Student: How does a nanobody grip a largely helical site where an acidic side chain sits beside exposed aromatic rings, so that both charge and greasy surface need partners? The target is ribosome hibernation promoting factor from Gammaproteobacteria.

Target sequence: MQLALSGHHVDITDSLREYTTTKFNKIKRHFDKVIDVHVILSVEKLEQKAEATIQLNGTRIFAEDTQENMYAAIDTLVDKLDRQVVKHKEKTSSHR

Starting nanobody: QVQLVESGGGLVQAGGSLRLSCAASGLTVSKYINGWFRQAPGKEREFVAAIIYSDFTSYADSVKGRFTISRDNSKNTQYLQMNSLKPEDTAVYYCAANRNPYGSFRTDYDYWGQGTQVTVSS

The two are predicted to dock like this:
Amino acid sequence: MQLALSGHHVDITDSLREYTTTKFNKIKRHFDKVIDVHVILSVEKLEQKAEATIQLNGTRIFAEDTQENMYAAIDTLVDKLDRQVVKHKEKTSSHR
Amino acid sequence: QVQLVESGGGLVQAGGSLRLSCAASGLTVSKYINGWFRQAPGKEREFVAAIIYSDFTSYADSVKGRFTISRDNSKNTQYLQMNSLKPEDTAVYYCAANRNPYGSFRTDYDYWGQGTQVTVSS
């Protein structure tokens, strides 16, 4: 899994990178066919937004989440994406 | 008014264990980034461990596998369990809290305790 992480109006600290990378590895453990992940962290006023696109073989999954805390936004984003990845895995397995 | 109060420090033999506590008032530990730092005589203060709202933890390489950070939200308290202690762990230990919603959990702490001395004898 290749993960690209960028910030919009927020510096990507080693802490944010460590947290994001660690949380997205959860998805890799559930589905190792993940090709690319692009994560964008954004801060505007009091809103902390995390959004990501995951490229799977033959499809692309997107989610976003906004919280008062960036670490919370990342956590919820990962949960949303993980649920979508699991659904994709179940659909591809059922066609066999 | 925010207050962080450390306790549980003391003198212990190498190889021993101690559990530090950090009781908080004026903030809710589950909503903050919580951390432990230490400062040995003549050295700069260094990061030891952090825990955030989701129970995600991070450790300095020098303590990884020996120290465990945790919290008890019902007591508004965080803990640092220190096992396999070495003389190099001798320092004043500080708990800290970070309000910044995108802040580093290794730096940028806003609130600090007064510190508790830990001395590890050989």
């Amino acid at each position: 899994m290749q993960l690209a992480l960028s910030g919009h109006h927020v510096d990507i600290t080693d802490s944010l990178r460590e947290y994001t990378t660690t949380k997205f590895n959860k998805i890799k453990r559930h589905f190792d066919k993940v090709i690319d992940v692009h994560v964008i962290l954004s801060v505007e006023k009091l809103e902390q937004k995390a959004e990501a696109t995951i490229q799977l073989n033959g499809t692309r999954i997107f989610a976003e989440d906004t919280q008062e805390n960036m670490y919370a936004a990342i956590d919820t984003l990962v949960d949303k994406l993980d649920r979508q990845v699991v659904k994709h895995k179940e659909k591809t397995s059922s066609h066999r | 008014q925010v207050q962080l109060v450390e306790s549980g420090g003391g003198l212990v033999q190498a190889g021993g264990s101690l559990r530090l506590s950090c009781a908080a008032s004026g903030l809710t530990v589950s909503k903050y980034i919580n951390g432990w730092f230490r400062q040995a005589p003549g050295k700069e203060r260094e990061f030891v461990a952090a825990i955030i709202y989701s129970d995600f933890t991070s450790y300095a390489d020098s303590v990884k596998g020996r120290f465990t950070i945790s919290r008890d939200n019902s007591k508004n308290t965080q803990y640092l369990q220190m096992n396999s202690l070495k003389p190099e762990d001798t320092a004043v230990y500080y708990c800290a809290a970070n309000r910044n919603p995108y802040g580093s959990f290794r730096t940028d702490y806003d609130y600090w305790g007064q510190g508790t001395q830990v001395t590890v004898s050989s």

Tutor: Its CDR2 and CDR3 loops take on that task, with residues numbered sequentially along each chain. Every structure and outcome here is computed, so any verdict on binding is a prediction without a measurement behind it. Each trial replaces nanobody residues in the best design so far, the reference.

Student: The first trial is p.Tyr102Ile/p.Arg106Ser. In CDR3, Tyr102 rests against the target's Val10 and Val43, and Arg106 forms a salt bridge with its Glu18. What happens?

Tutor: The pair scores below the reference, with no reliable pose. Losing either the ring or the charge pairing could be responsible.

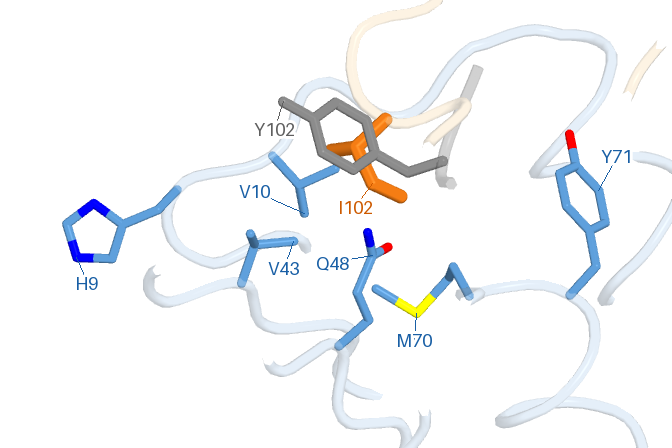
The p.Tyr102Ile replacement near the target's Val10 and Val43, with the old side chain gray, the new one orange and target residues blue. Each close-up shows one of several predicted models, with close polar atoms joined by dashes; the text goes by what most predictions agree on, which may be fewer bonds.

Student: What about p.Ser104Val? This CDR3 serine hydrogen-bonds to the target's Ser15.

Tutor: It scores below the reference, and its placement is uncertain. Valine has no hydroxyl, which probably costs that bond.

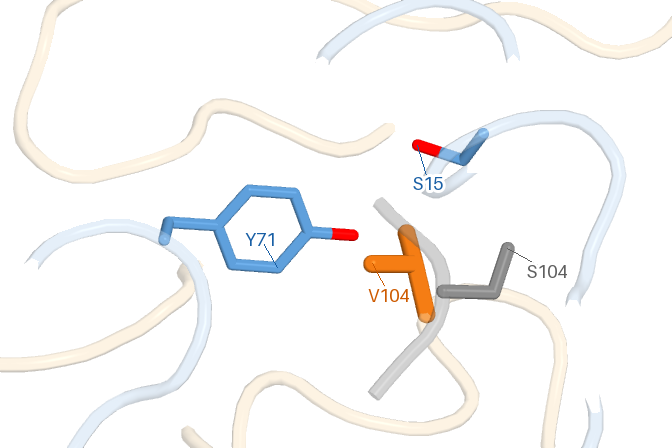
The p.Ser104Val replacement beside the target's Ser15 and Tyr71.

Student: In CDR2, Ser58 hydrogen-bonds to the target's Glu18. How does p.Ser58Glu fare?

Tutor: Below the reference, without a dependable pose. Two neighbouring carboxylates would be expected to repel.

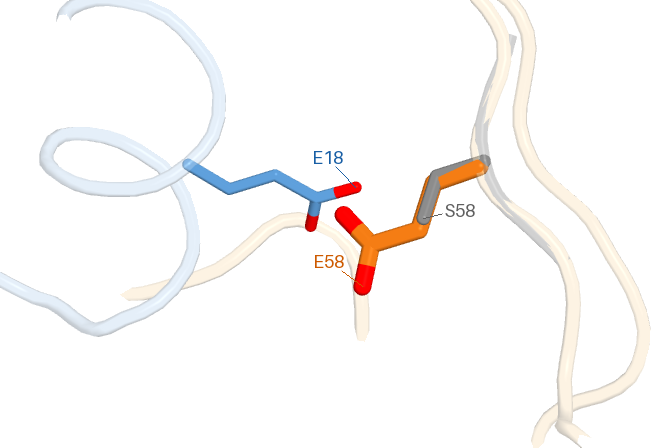
The p.Ser58Glu variant laid onto the earlier pose, near the target's Glu18.

Student: And p.Tyr102Pro, at the tyrosine touching the target's Val10 and Val43?

Tutor: That scores below the reference, with no clear docking. Proline has little reach and constrains the backbone, and either could matter.

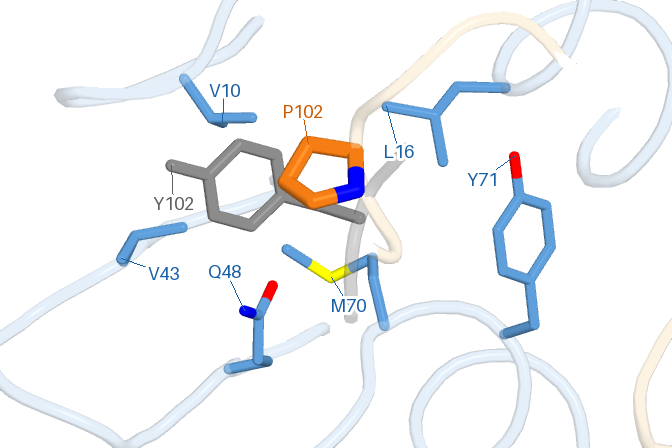
The p.Tyr102Pro replacement near the target's Val10, Val43 and Met70.

Student: Next is p.Phe56Met/p.Gly103Tyr. Phe56 in CDR2 lies against the target's Glu18, Tyr19 and Thr22, while the Gly103 backbone in CDR3 bonds to its Tyr71.

Tutor: Together they score below the reference and give no trustworthy pose. A ring in place of glycine may crowd the loop, though this trial cannot separate the replacements.

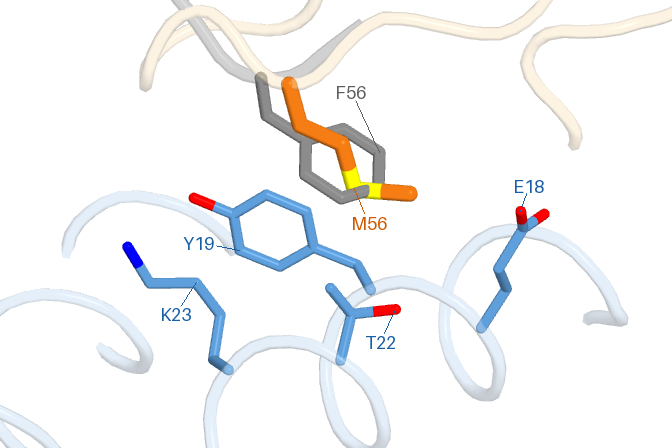
The p.Phe56Met replacement by the target's Glu18, Tyr19 and Thr22.

Student: Consider p.Pro101Asn/p.Phe105Tyr in CDR3. Pro101 touches the target's Gln48 and shares a backbone hydrogen bond with its Met70. Phe105 covers the target's Ser15, Glu18 and Tyr71, its backbone bonding to Ser15.

Tutor: This scores about level with the reference, which stays. Both positions keep their contacts. Asn101 also reaches the target's Asn69 and bonds to its Glu68 backbone, while Tyr105 adds bonds to Glu18 and the Ser15 backbone. The nanobody's Tyr53 gains one to the target's Ala72 backbone. These additions do not explain the tie.

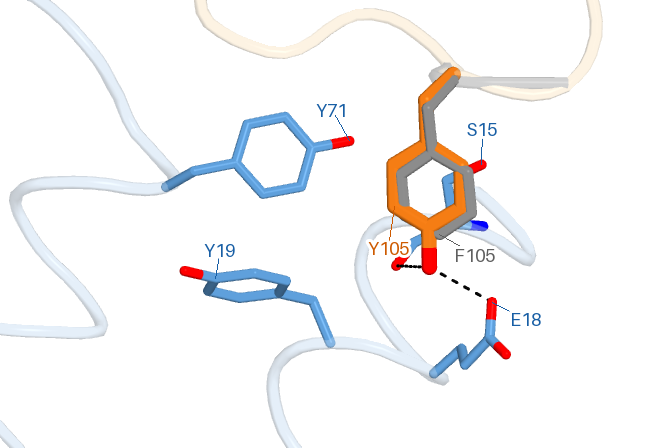
The p.Phe105Tyr replacement among the target's Ser15, Glu18 and Tyr71.

Student: What does p.Phe105Gln do at that ring over the target's Ser15, Glu18 and Tyr71?

Tutor: Glutamine scores below the reference, leaving the pose unresolved. A flexible amide probably cannot stand in for a broad, flat face.

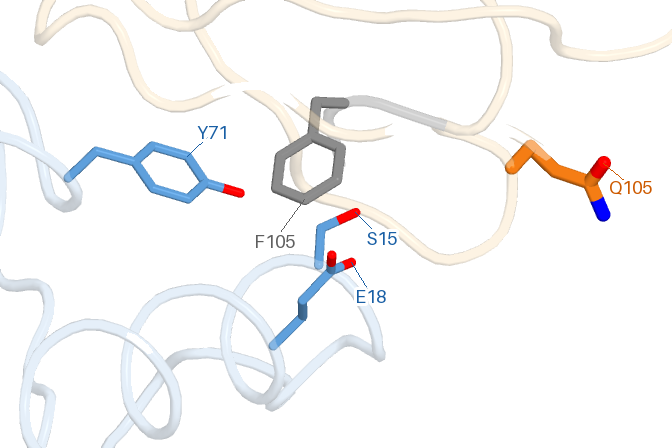
The p.Phe105Gln variant laid onto the earlier pose, near the target's Ser15, Glu18 and Tyr71.

Student: Then p.Ile52Tyr/p.Phe105Asp? Ile52 in CDR2 contacts the target's Tyr19 and Tyr71, and Phe105 is again the ring by its Glu18.

Tutor: The variant scores below the reference and cannot be placed with confidence. Aspartate may repel Glu18, or the bulkier Tyr52 may fit poorly.

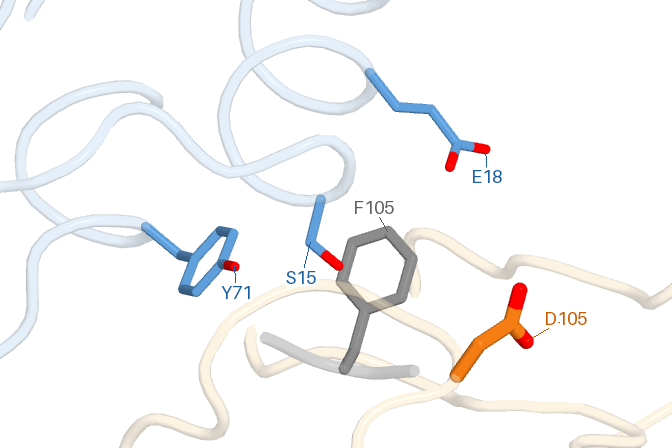
The p.Phe105Asp replacement laid onto the earlier pose, near the target's Ser15 and Glu18.

Student: Take p.Tyr53Val/p.Pro101Ala. Tyr53 in CDR2 leans on the target's Tyr71, and Pro101 meets its Gln48 and Met70.

Tutor: This pair also scores below the reference, with no convincing pose. Both side chains shrink, so lost packing is plausible at either position.

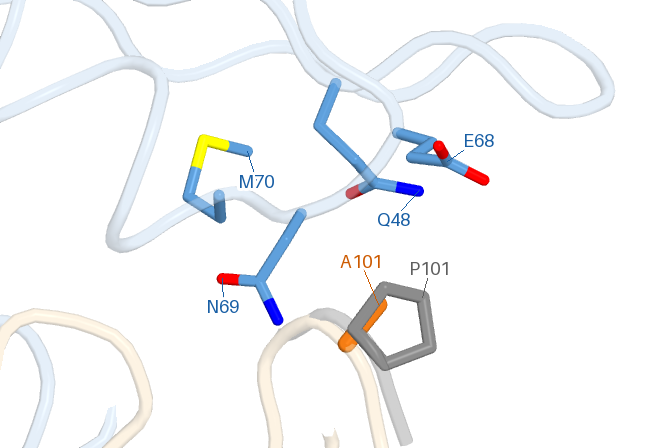
The p.Pro101Ala replacement near the target's Gln48 and Met70.

Student: How about p.Phe105Tyr alone, over the target's Ser15, Glu18 and Tyr71?

Tutor: It scores above the reference and takes its place. The ring keeps its packing and gains hydrogen bonds to Glu18 and the Ser15 backbone, so the hydroxyl probably helps in this pose. By inference, Asn101 offsets that benefit in the earlier pair.

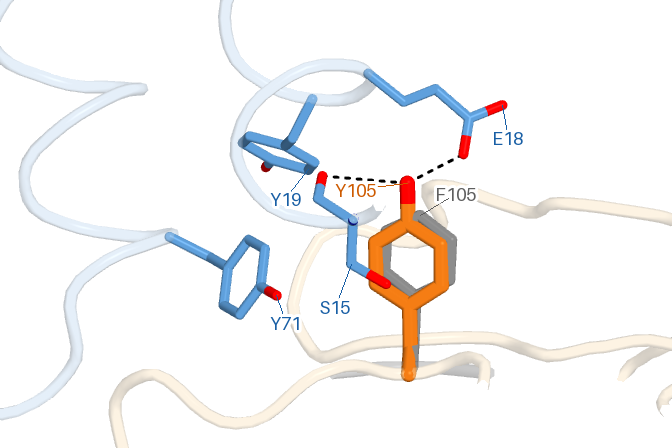
The p.Phe105Tyr replacement beside the target's Ser15, Glu18 and Tyr19.

Student: With Tyr105 carried forward, we come to p.Tyr53Ile/p.Phe56Met. Tyr53 now touches the target's Asn69 and Tyr71, and Phe56 its Glu18, Tyr19 and Thr22.

Tutor: Scoring above the reference, this becomes the new one. Ile53 keeps Tyr71, Met56 keeps Glu18 and Tyr19, and the pose shifts. The nanobody's Ser54 trades hydrogen bonds with the target's Tyr19 and Asp75 for packing against Tyr19 and Tyr71. Its Pro101 backbone bonds to Tyr71, while its Ile52 leaves Tyr19. Smaller nonpolar side chains may let the loops settle differently, but neither replacement earns the credit alone.

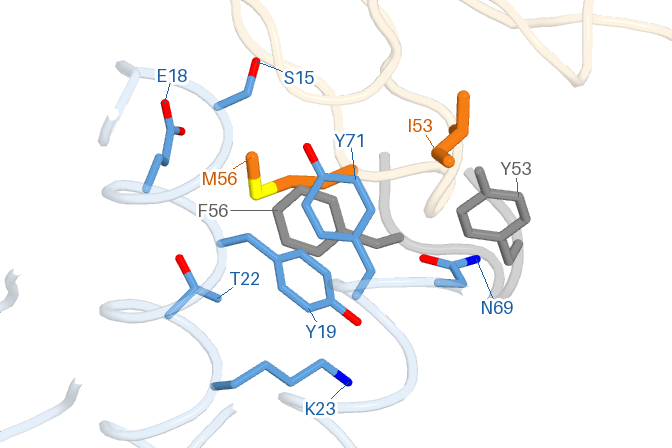
The p.Tyr53Ile/p.Phe56Met replacements near the target's Tyr19, Thr22 and Tyr71.

Student: Now p.Asn98Arg/p.Tyr105Phe. Asn98 in CDR3 has no lasting target contact. In the shifted pose, Tyr105 lies along the target's Asp14, Ser15 and Glu18, bonding to Glu18 and, through its backbone, to Asp14.

Tutor: The result scores far below the reference, and no reliable pose emerges. Arginine might disturb the loop's shape, or the missing hydroxyl might matter.

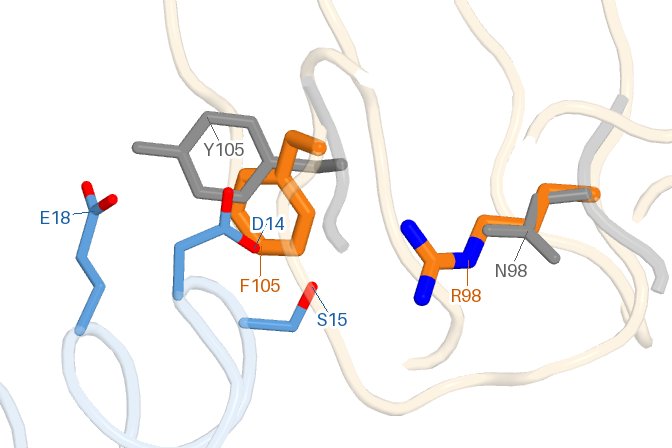
The p.Asn98Arg/p.Tyr105Phe variant laid onto the earlier pose, near the target's Asp14, Ser15 and Glu18.

Student: Ser104 now hydrogen-bonds to the target's Asp14. What comes of p.Ser104Ile?

Tutor: It scores far below the reference, its docking uncertain. Like valine, isoleucine puts a branched hydrocarbon where a small polar group seems needed.

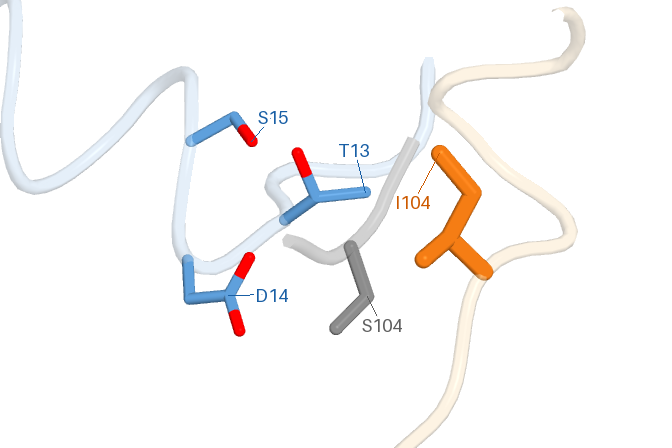
The p.Ser104Ile variant laid onto the earlier pose, near the target's Thr13, Asp14 and Ser15.

Student: And p.Ser54Leu/p.Tyr105Pro? Ser54 sits against the target's Tyr19 and Tyr71, and Tyr105 has its packing and bonds around the target's Asp14 and Glu18.

Tutor: Far below the reference, with no settled pose. Proline removes both the aromatic ring and the backbone NH that can donate to Asp14. Leucine may also crowd the target's tyrosines.

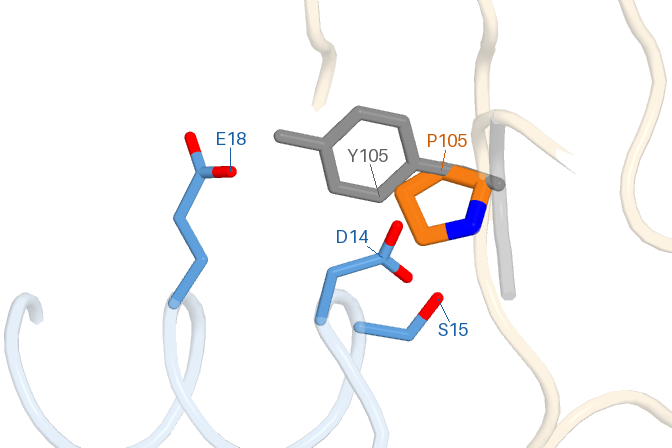
The p.Tyr105Pro replacement laid onto the earlier pose, near the target's Asp14, Ser15 and Glu18.

Student: What of p.Ser58Phe/p.Tyr102Met? Ser58 bonds to the target's Glu18. Tyr102 now contacts the target's Leu16, Met70 and Tyr71, bonding to the Met70 backbone and, through its own backbone, to Thr13.

Tutor: This scores above the reference, and both replacements carry forward. Phe58 packs against Glu18. Met102 keeps the Thr13 bond and nestles among the target's Val10, Leu16, Gln48 and Met70, while the nanobody's Met56 moves from Glu18 to Thr22. Flexible methionine may suit that mostly nonpolar patch, though Phe58 could equally supply the gain.

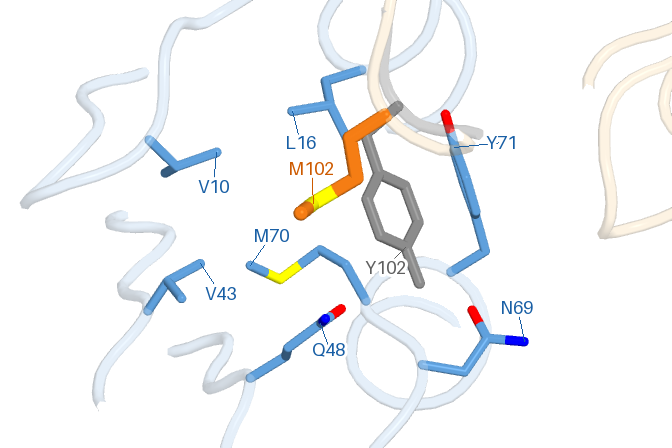
The p.Tyr102Met replacement among the target's Val10, Leu16, Gln48 and Met70.

Student: Suppose p.Met56Tyr/p.Met102Ser, where Met56 touches the target's Tyr19 and Thr22, and Met102 occupies that patch.

Tutor: The pair scores far below the reference. Tyr56 keeps Tyr19 and bonds to the target's Lys23, but loses Thr22. Ser102 only bonds to the target's Met70 backbone, and the nanobody's Ser54 leaves Tyr71. The new hydrogen bonds apparently cannot repay the lost packing.

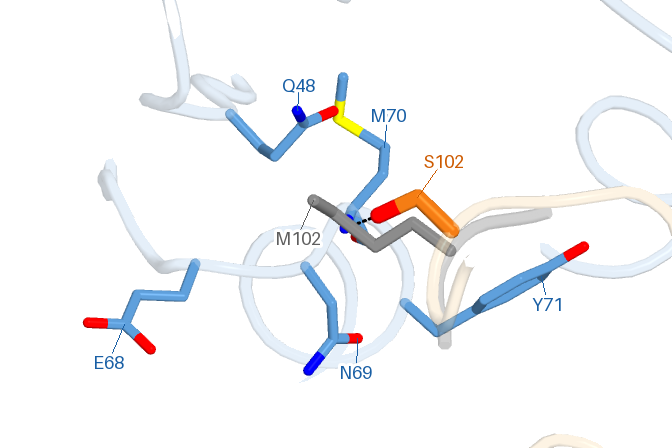
The p.Met102Ser replacement near the target's Gln48 and Met70, with the old binder laid onto the new pose.

Student: What about p.Tyr105Phe alone? The tyrosine packs along the target's Asp14, Ser15 and Glu18, with backbone bonds to the first two and a side-chain bond to Glu18.

Tutor: It scores roughly even with the reference, so Tyr105 stays. Only the Glu18 bond disappears, suggesting the hydroxyl is dispensable in this design. That casts suspicion on Arg98 in the earlier pair, although the reference has since changed.

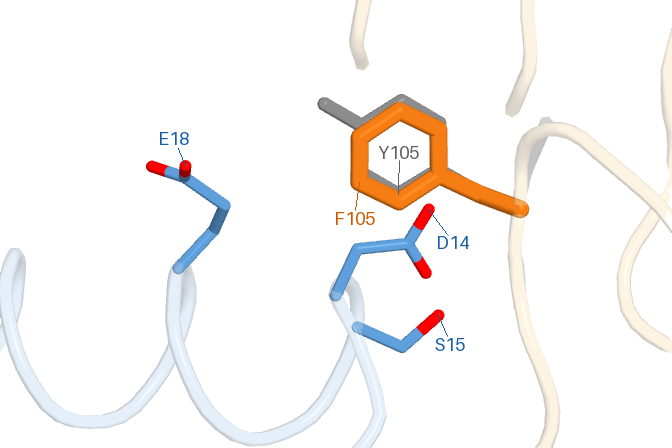
The p.Tyr105Phe replacement beside the target's Asp14, Ser15 and Glu18.

Student: And p.Tyr105Gln, starting from those same contacts?

Tutor: Glutamine scores far below the reference and yields no credible pose. It can hydrogen-bond, so the missing ring is the likelier cause.

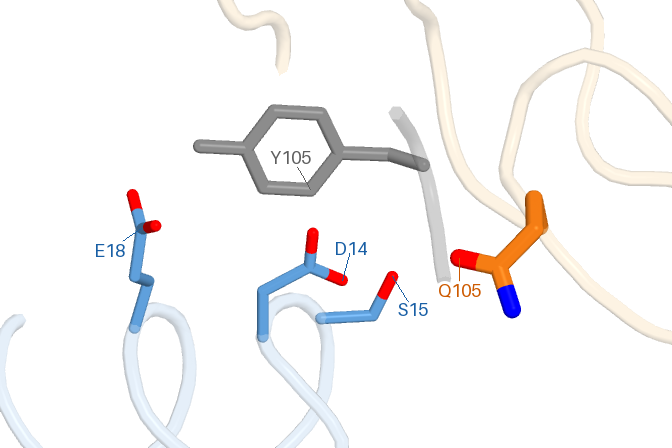
The p.Tyr105Gln variant laid onto the earlier pose, near the target's Asp14, Ser15 and Glu18.

Student: How does p.Ile53Arg/p.Phe58Tyr fare? Ile53 rests on the target's Tyr71, and Phe58 on its Glu18.

Tutor: It scores far below the reference. Both contacts persist, and Arg53 also reaches the target's Asn69, so the contacts leave the drop unexplained. Partly burying polar groups is one possible cost.

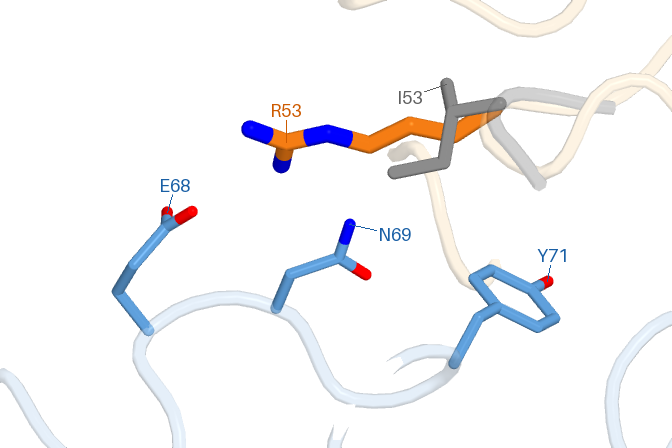
The p.Ile53Arg replacement near the target's Glu68, Asn69 and Tyr71.

Student: Which design comes out best, and what does this target want?

Tutor: The best carries p.Tyr53Ile/p.Phe56Met/p.Ser58Phe/p.Tyr102Met/p.Phe105Tyr. It scores far above the start, with a confidently predicted interface.

Final nanobody: QVQLVESGGGLVQAGGSLRLSCAASGLTVSKYINGWFRQAPGKEREFVAAIIISDMTFYADSVKGRFTISRDNSKNTQYLQMNSLKPEDTAVYYCAANRNPMGSYRTDYDYWGQGTQVTVSS

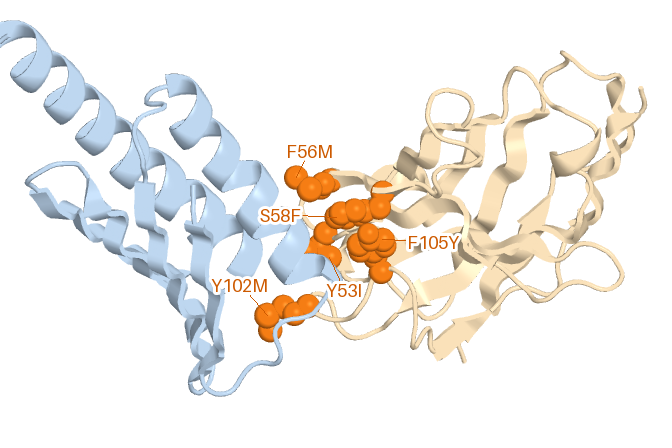
The whole final complex, with the target pale blue, the binder pale orange and side chains that differ from the start as orange spheres.

Tutor: In CDR3, the predictions favor an aromatic ring at 105, a small hydrogen-bonding side chain at 104, and a backbone, including Gly103, able to bond along the target's Thr13 to Ser15. Pro101 bonds to the target's Tyr71, and a long nonpolar side chain at 102 suits the patch around its Val10, Leu16 and Met70.

In CDR2, they favor Ile52, Ile53 and a small Ser54 around the target's Tyr71, Met56 against its Tyr19 and Thr22, and Phe58 over its Glu18. The replacements at 53, 56, 58 and 102 gain only as tested in pairs, so their individual worth is uncertain.

The predictions argue against an acid facing the target's Glu18, branched hydrocarbons at 104, proline at 102, losing the ring at 105, and trading nonpolar packing for extra hydrogen bonds.